Editing a minibinder against a winged helix-turn-helix transcriptional regulator from Bacillota

Target sequence: MENISKLNAAIYRNAQSIMNFKLRDLDIKSGQHDFFYVISKIEGISQKELSEHLYIGKSTTAKAVKSLVENGYVKRVKDQKDKRIYKLYLTDKGKEISFKIEATFLELVSTFSKCLSDKEEEQTLQALKKILNTLHEEKNKINSDID

Starting binder sequence: SHPHKRRIAREFRRLIQEAHDRAADNLQRAKEVAEAGGDGAEEERQRLIAKAKDDREWAKREAEFLKEVEAQID

The predicted pose of the binder on its target:
Amino acid sequence: MENISKLNAAIYRNAQSIMNFKLRDLDIKSGQHDFFYVISKIEGISQKELSEHLYIGKSTTAKAVKSLVENGYVKRVKDQKDKRIYKLYLTDKGKEISFKIEATFLELVSTFSKCLSDKEEEQTLQALKKILNTLHEEKNKINSDID
Amino acid sequence: SHPHKRRIAREFRRLIQEAHDRAADNLQRAKEVAEAGGDGAEEERQRLIAKAKDDREWAKREAEFLKEVEAQID
């Protein structure tokens, strides 16, 4: 039986499969394109901010950033105010390929958009935001109760 | 009307224009390399021309997505 949780998981898996195929020639591991994309849009973001922006745990975020640094796409720069904080930027190698990743995300977004009216798209966006916010609050309760 | 599709179309137009700009820049650099001459100049010229051709072909493919989005705005 269909429900929101099953459909959301299926949509995510299919979207990731398409992204991985279209970007297979890049040295970016499956599932790490999102981290690159956010860094490309918010240069100077910290690892903590990146983790929060993507709703992904700190350990997974650290592994993705390490991989992007090792492959030469991202560099860490010390924050002037707090030298224990590293801010993340694209290297020249990263900038050279960022248009491909940006375009592929845009192609995916356009694919979602073409099967929806503007009203359906806006309603779906608002509904997904509500679900995400509710899940985030539930996670915070779980962490607060455990800690 | 159609604010989401209009935003998508605008972003495709930007990426397509940037590809054409890169191609034009690489073709200009290819001319400069040829004028300067020297060892490896022809290899570098051909590399720059190939990059420009790749960007133009990429832009043509992205333009098909733009056409599809624009068709949905009407």
């Amino acid at each position: 039986m269909e429900n929101i949780s099953k459909l959301n998981a299926a949509i995510y898996r299919n979207a990731q499969s398409i992204m991985n195929f279209k970007l297979r020639d890049l040295d970016i591991k499956s599932g790490q394109h999102d981290f690159f994309y956010v860094i490309s849009k918010i240069e100077g973001i910290s690892q903590k901010e990146l983790s929060e922006h993507l709703y992904i745990g700190k350990s997974t975020t650290a592994k993705a950033v390490k991989s992007l640094v090792e492959n030469g796409y991202v560099k860490r720069v010390k924050d002037q105010k707090d030298k224990r904080i590293y801010k993340l930027y694209l290297t020249d190698k990263g900038k050279e390929i960022s248009f491909k990743i940006e375009a592929t995300f845009l192609e995916l977004v356009s694919t979602f958009s073409k099967c929806l009216s503007d009203k359906e798209e806006e309603q779906t966006l608002q509904a997904l935001k509500k679900i995400l916010n509710t899940l985030h609050e539930e996670k915070n309760k779980i962490n607060s109760d455990i800690d | 009307s159609h604010p989401h599709k209009r935003r998508i179309a605008r972003e495709f137009r930007r990426l397509i224009q940037e590809a054409h700009d890169r191609a034009a820049d690489n073709l200009q650099r290819a001319k400069e390399v040829a004028e300067a001459g020297g060892d490896g100049a022809e290899e570098e010229r051909q590399r720059l021309i190939a990059k420009a051709k790749d960007d133009r072909e990429w832009a043509k493919r992205e333009a098909e997505f733009l056409k599809e989005v624009e068709a949905q705005i009407d």

All structures and changes in binding described here come from computation, and none has been measured.

1. The first mutant of the starting binder, our initial reference, is K5→Q/L15→D/K51→M/E68→I. In binder helix 1, K5 hydrogen-bonds to target S113 and L116 and pairs with D118, while L15 rests against target E102 and A103. In helix 2, K51 grazes target E96 and E68 forms a salt bridge with target K114. Predicted affinity falls sharply. No reliable pose emerges, though lost charge pairs and an aspartate beside target E102 are plausible causes.

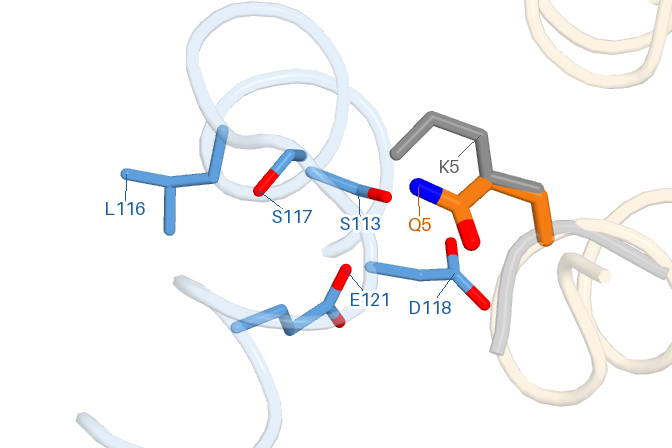
K5→Q, laid onto the reference pose near target S113, L116 and D118, with the old side chain gray, the new one orange and target residues blue. These views use one predicted model apiece and draw its polar contacts as dashes; the text goes by what most predictions agree on, which may be fewer bonds.

2. In R14→G/Q72→R, the helix 1 arginine pairs with target E102 near the like-charged K41, and the helix 2 glutamine lies against target K114. This mutant is expected to be a weaker binder. R72 still touches K114, while G14 makes no lasting contact. Glycine may destabilize the helix, and R72 brings positive charge to a lysine.

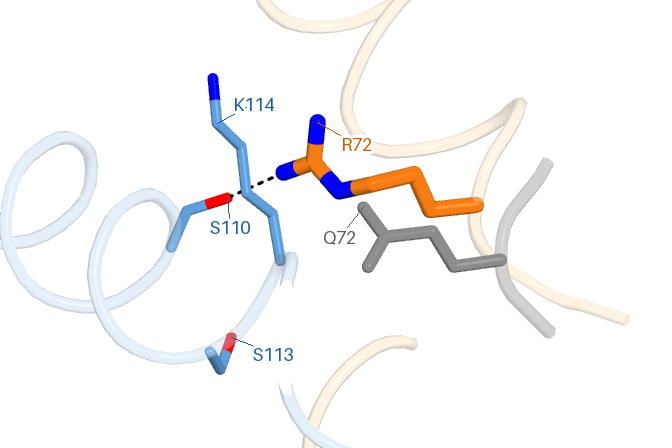
Q72→R beside target S110, S113 and K114.

3. Next comes P3→M/K5→Q/F65→L/E68→K. Early in helix 1, P3 brushes target D118 and K5 forms its bonds around target S113; on helix 2, F65 covers target E107 and E68 pairs with target K114. Predicted affinity falls. M3 engages D118 and L65 stays on E107, but Q5 shifts to target S110 and K114, and K68 disengages. The new contacts apparently cannot replace the lost salt bridges.

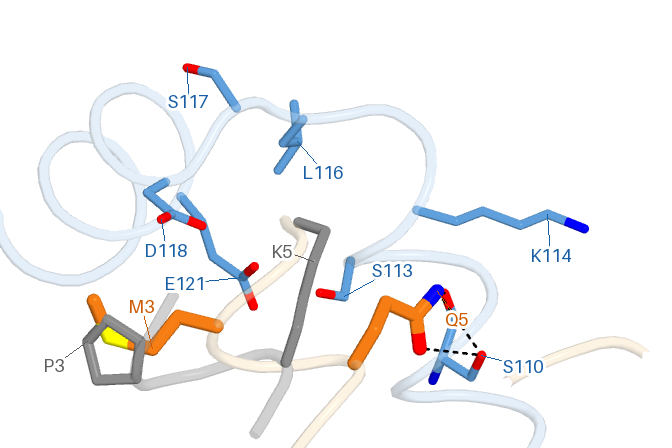
K5→Q and P3→M with target S110, S113, K114 and D118.

4. E62→R/F65→L changes two helix 2 residues that lie against target E107, one of them sharing its charge. The result is expected to be a weaker binder. R62 does form a salt bridge with E107, and L65 keeps its contact, but binder E68 loses target K114 and binder I8 leaves target L106. One attractive pair may not repay disturbances nearby.

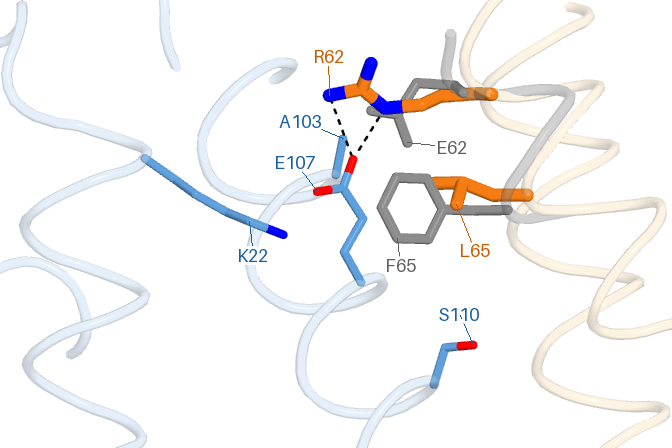
E62→R and F65→L near target A103, E107 and S110.

5. I8→L/W58→M/Q72→E involves both helices. I8 in helix 1 nestles among target L106, V109 and S110; in helix 2, W58 covers target F99 and A103, and Q72 meets target K114. Predicted affinity drops steeply, and the complex cannot be modelled with confidence. Reshaping two nonpolar contacts at once may spoil the fit.

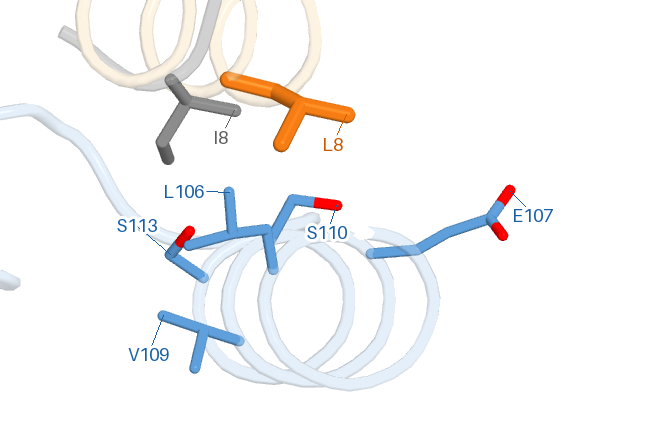
I8→L among target L106, V109 and S110.

6. W58→I/E62→D/E68→D shortens helix 2 side chains that reach target F99 and A103, E107, and K114, respectively. The mutant is expected to be a much weaker binder. It has no dependable pose to inspect, but isoleucine offers less surface than tryptophan, and aspartate has less reach than glutamate and suits a helix less well.

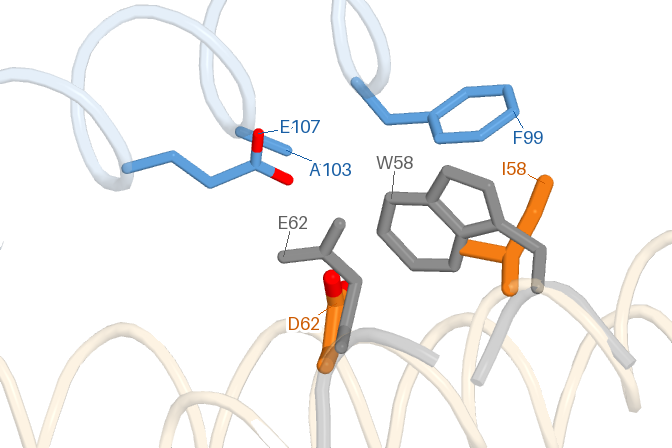
E62→D and W58→I, laid onto the reference pose beside target F99, A103 and E107.

7. In helix 1, P3→E/E11→S replaces a proline that skims target D118 and a glutamate that touches target L106 near the acidic E102. Predicted affinity falls a long way. S11 still meets L106, E3 finds no stable partner, and binder H4 loses target E121 and E122. Added negative charge near this acidic patch may be unwelcome, though the contacts hardly explain so large a drop.

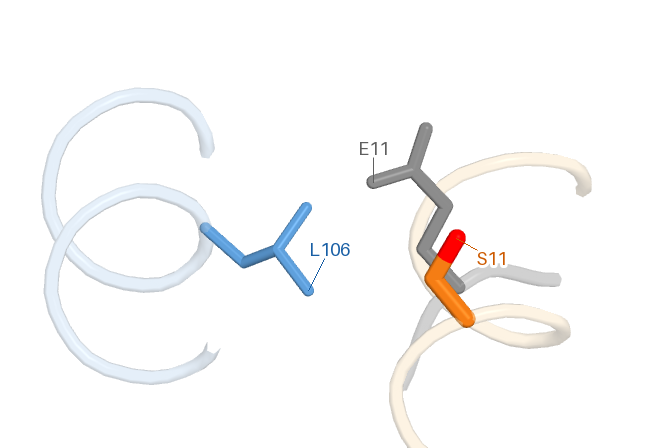
E11→S next to target L106.

8. K5→S/D55→F exchanges the helix 1 lysine bonded to target S113, L116 and D118, and a helix 2 aspartate at the edge of target F99. A much weaker binder is expected. F55 settles against F99, but S5 holds nothing steadily. Serine is probably too short to do the lysine's work, although neither edit is tested alone.

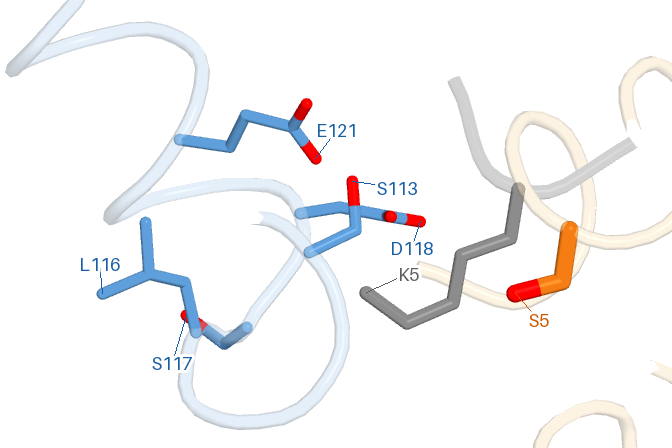
K5→S with target S113, L116, D118 and E121.

9. The next mutant is P3→S/H4→Y/R22→K/E62→D. In helix 1, P3 grazes target D118, H4 engages target D118, E121 and E122, and R22 leans on target F99; E62 in helix 2 meets target E107. Predicted affinity falls. Y4 lies against target V109 and E121, K22 keeps F99 and bonds to the target K95 backbone, and S3 and D62 make little contact. Binder H2 and Y4 no longer hold D118, which may loosen this end.

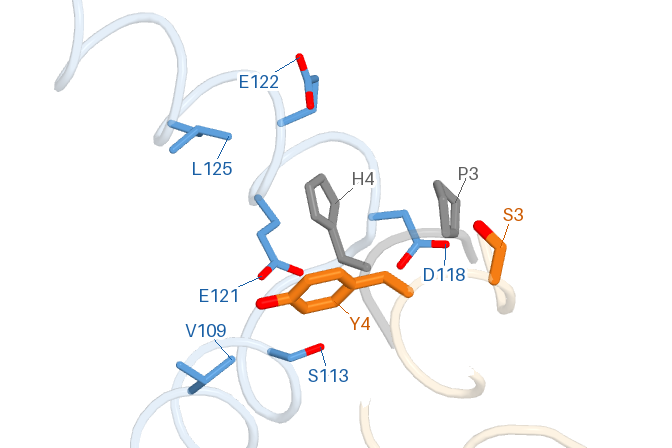
H4→Y and P3→S near target V109, D118, E121 and E122.

10. R14→E/L15→F/R22→E alters helix 1, where R14 pairs with target E102, L15 touches target E102 and A103, and R22 lies on target F99. This is expected to be a far weaker binder. F15 adds contact with F99, but E14 has no partner and E22 sits near target E96. Reversing two charges against an acidic surface is a likely cost, and F15 may be too bulky.

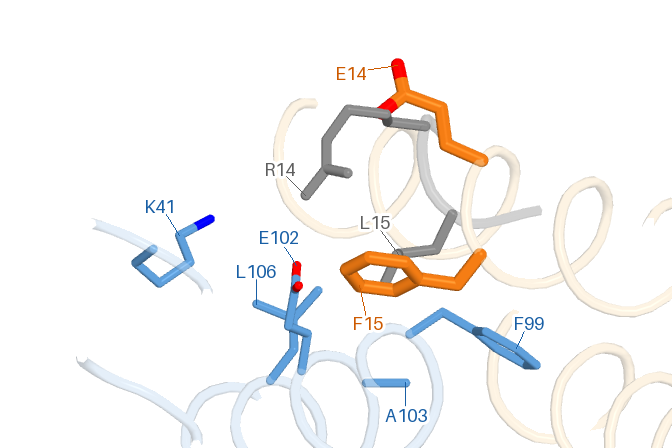
L15→F and R14→E with target K41, F99, E102 and A103.

11. In F12→A/R14→K/R22→M/E62→L, the helix 1 residues touch target L106, E107 and S110 (F12), E102 (R14) and F99 (R22), while E62 in helix 2 faces target E107. Predicted affinity rises, and this mutant becomes the reference. L62 sits against target A103 and M22 against target E96 and F99, while A12 retains only slight contact and K14 none that lasts. Trading a repelled glutamate for a nonpolar side chain may help, but the credit cannot be separated.

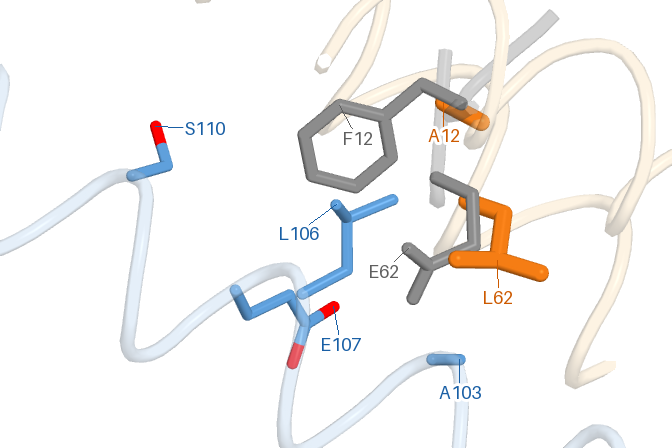
F12→A and E62→L around target A103, L106, E107 and S110.

12. I8→A/E11→Y/Q72→H changes two helix 1 neighbours on target L106, of which I8 also meets target S110, and a helix 2 glutamine just reaching target K114. The mutant is expected to be a weaker binder. Y11 gains hydrogen bonds to target K41 and E102, but A8 scarcely reaches the surface and H72 disengages. Lost packing at position 8 may outweigh the new bonds.

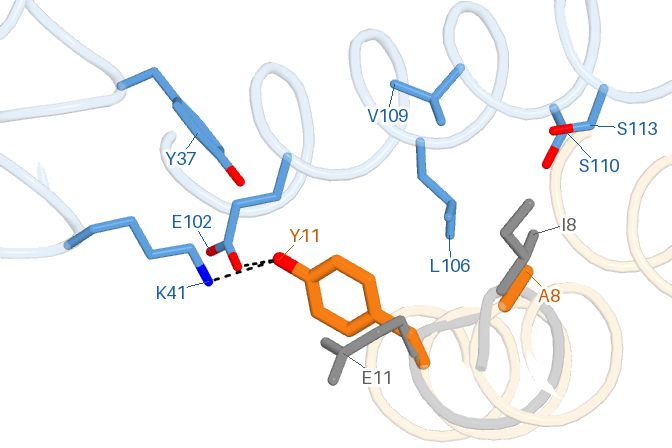
E11→Y and I8→A with target K41, E102, L106 and S110.

13. A12→F/M22→R/F65→K restores two starting residues in helix 1 and adds a lysine to helix 2. In the reference, A12 brushes target L106, M22 touches target E96 and F99, and F65 spans target L106, E107 and S110. Predicted affinity rises, making this the reference. F12 covers L106 and S110, R22 stays on F99, and K65 just reaches E107. F12 seems to take over surface vacated by F65, while the added positive charge may suit the acidic target face.

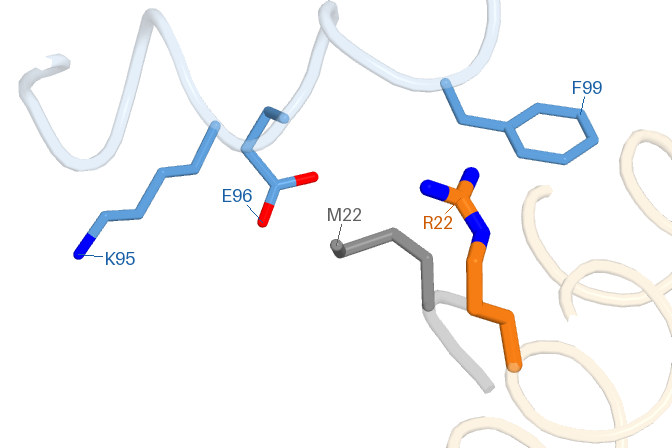
M22→R beside target K95, E96 and F99.

14. In P3→D/R61→K/E68→D, P3 in helix 1 grazes target D118. On helix 2, R61 forms a salt bridge with target E107 close to target K22, and E68 skims target K114. A weaker binder is expected. Both aspartates keep only marginal contact, and K61 lets go of E107. Losing that pair could matter, as could placing an acid near D118.

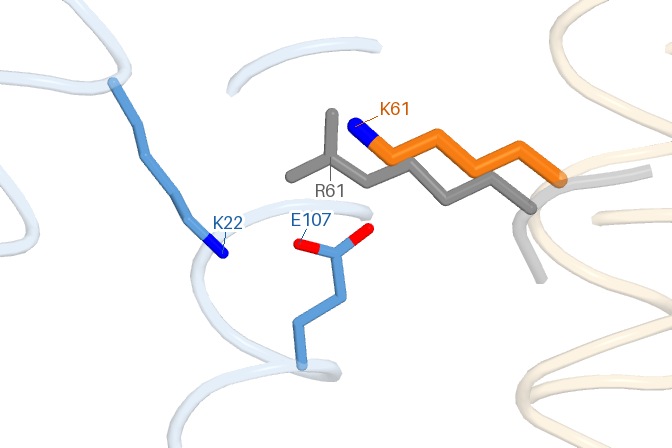
R61→K with target K22 and E107.

15. H2→S/H4→F/K51→M edits H2 in the opening loop, which touches target D118; H4 in helix 1, which engages target D118, E121 and E122; and K51 in helix 2, which pairs with target E96. Predicted affinity is essentially unchanged, so the reference stays. S2 hydrogen-bonds to D118, F4 rests on target E121, E122 and L125, and M51 loses E96. Gains and losses may cancel.

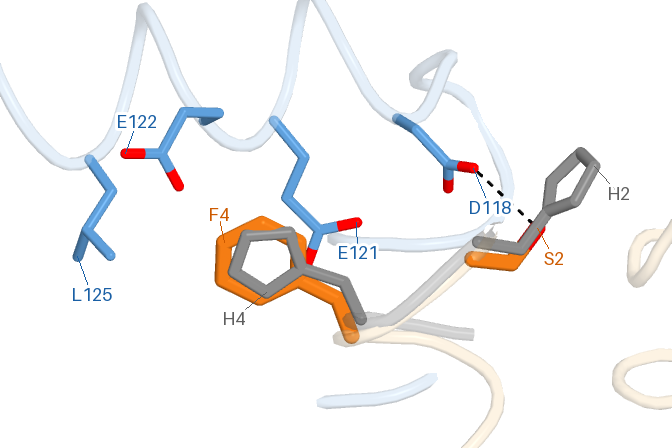
H4→F and H2→S near target D118, E121, E122 and L125.

16. L15→P/R61→V replaces the helix 1 leucine, now surrounded by target F99, E102, A103 and L106, and the helix 2 arginine paired with target E107. Predicted affinity falls. P15 keeps only E102 and L106, and V61 hardly reaches E107. Proline probably strains the helix as well as filling less space, and valine cannot form a salt bridge.

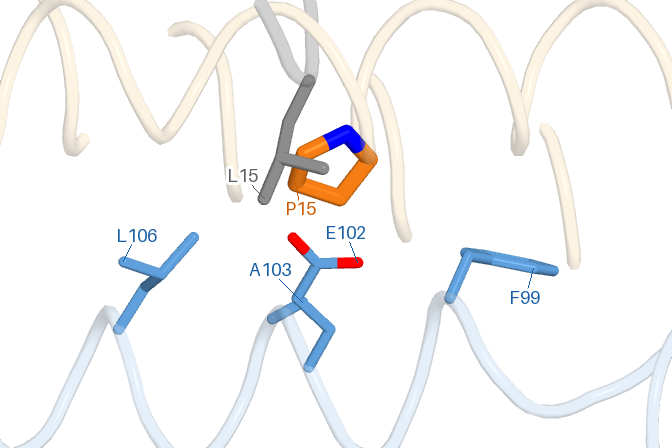
L15→P among target F99, E102, A103 and L106.

17. L15→D/L62→M changes a leucine on each helix: L15 lies between target F99, E102, A103 and L106, and L62 meets target A103 and E107. This mutant is expected to be a far weaker binder. As with the earlier L15→D mutant, no trustworthy pose results. Burying a carboxylate in a largely nonpolar site beside E102 is the likelier problem.

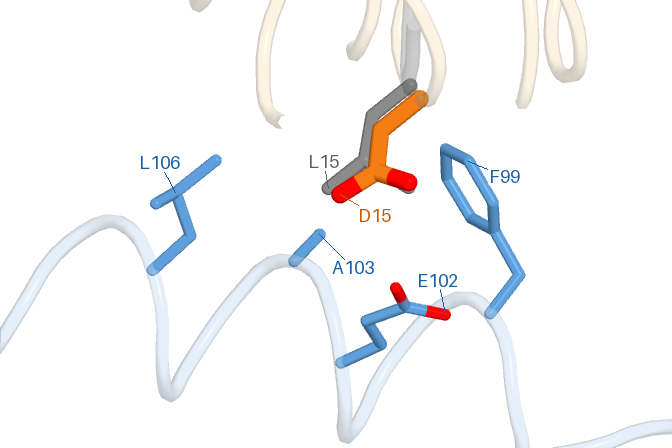
L15→D, laid onto the reference pose at target F99, E102, A103 and L106.

18. In I8→A/F12→Y/L62→R, I8 and F12 of helix 1 touch target V109 and target L106 and S110, respectively, and L62 of helix 2 touches target A103 and E107. Predicted affinity plunges. The pose is too uncertain to give contacts, but shrinking one nonpolar side chain while making two others more polar plausibly undermines the interface core.

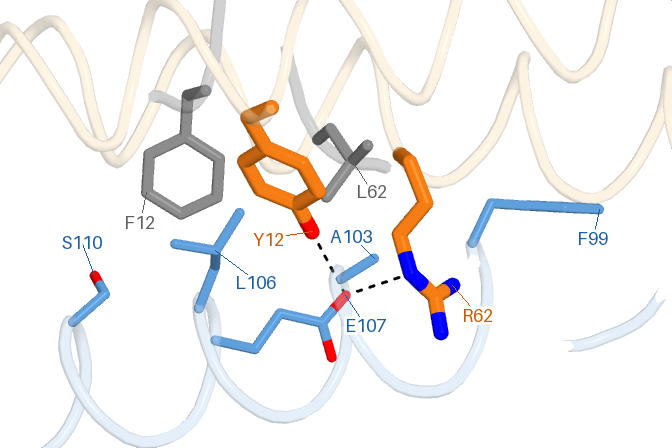
F12→Y and L62→R with target A103, L106, E107 and S110.

19. H4→N/D55→Y replaces the helix 1 histidine engaging target D118, E121 and E122, and a helix 2 aspartate with no lasting target contact. The mutant is expected to be a stronger binder and becomes the reference. N4 keeps the backbone hydrogen bond to D118 and touches E121, Y55 lies against target F99, and binder R22 gains bonds to target K95 and S98. Aromatic cover for F99 may help, though F55 did not rescue mutant 8, where K5 was also replaced.

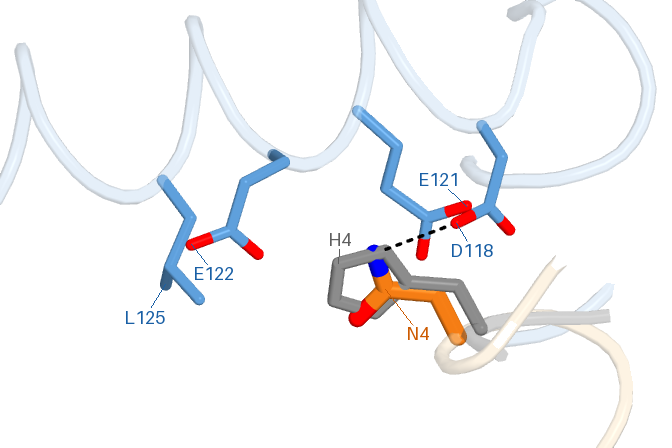
H4→N beside target D118, E121 and E122.

The best design overall is mutant 19, which carries H4→N/R14→K/D55→Y/E62→L/F65→K relative to the start. It has a confidently modelled interface and is expected to be a much stronger binder than the starting design.

Final binder sequence: SHPNKRRIAREFRKLIQEAHDRAADNLQRAKEVAEAGGDGAEEERQRLIAKAKDYREWAKRLAEKLKEVEAQID

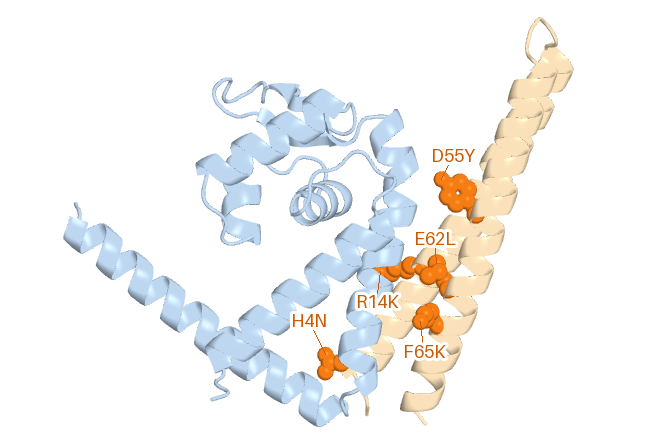
The whole final complex, with the target pale blue, the binder pale orange and side chains that differ from the start shown as orange spheres.

For this target, the predictions favor nonpolar cover along the helix bearing F99, A103, L106 and V109. Binder I8, F12 and L15 supply it from helix 1, and Y55, W58 and L62 from helix 2. Every mutant replacing I8, L15 or W58 fares worse, suggesting a need for a branched aliphatic residue, a leucine and a large aromatic ring, respectively. Leucine is the favored choice at position 62, while position 12 tolerates alanine in a design that has F65.

Around this core, the predictions favor polar side chains with reach: binder K5 for target S113, L116, D118 and E121, R22 for target K95, S98 and F99, and E68 for target K114. Keeping R61 also appears favorable, while position 4 accepts varied chemistry.

The predictions disfavor acids at binder positions 3, 14, 15 and 22, glycine or proline within helix 1's contact stretch, and charged residues at position 62. Because every mutant combines edits, these preferences are inferences, and an extra hydrogen bond or salt bridge is no guarantee of higher predicted affinity.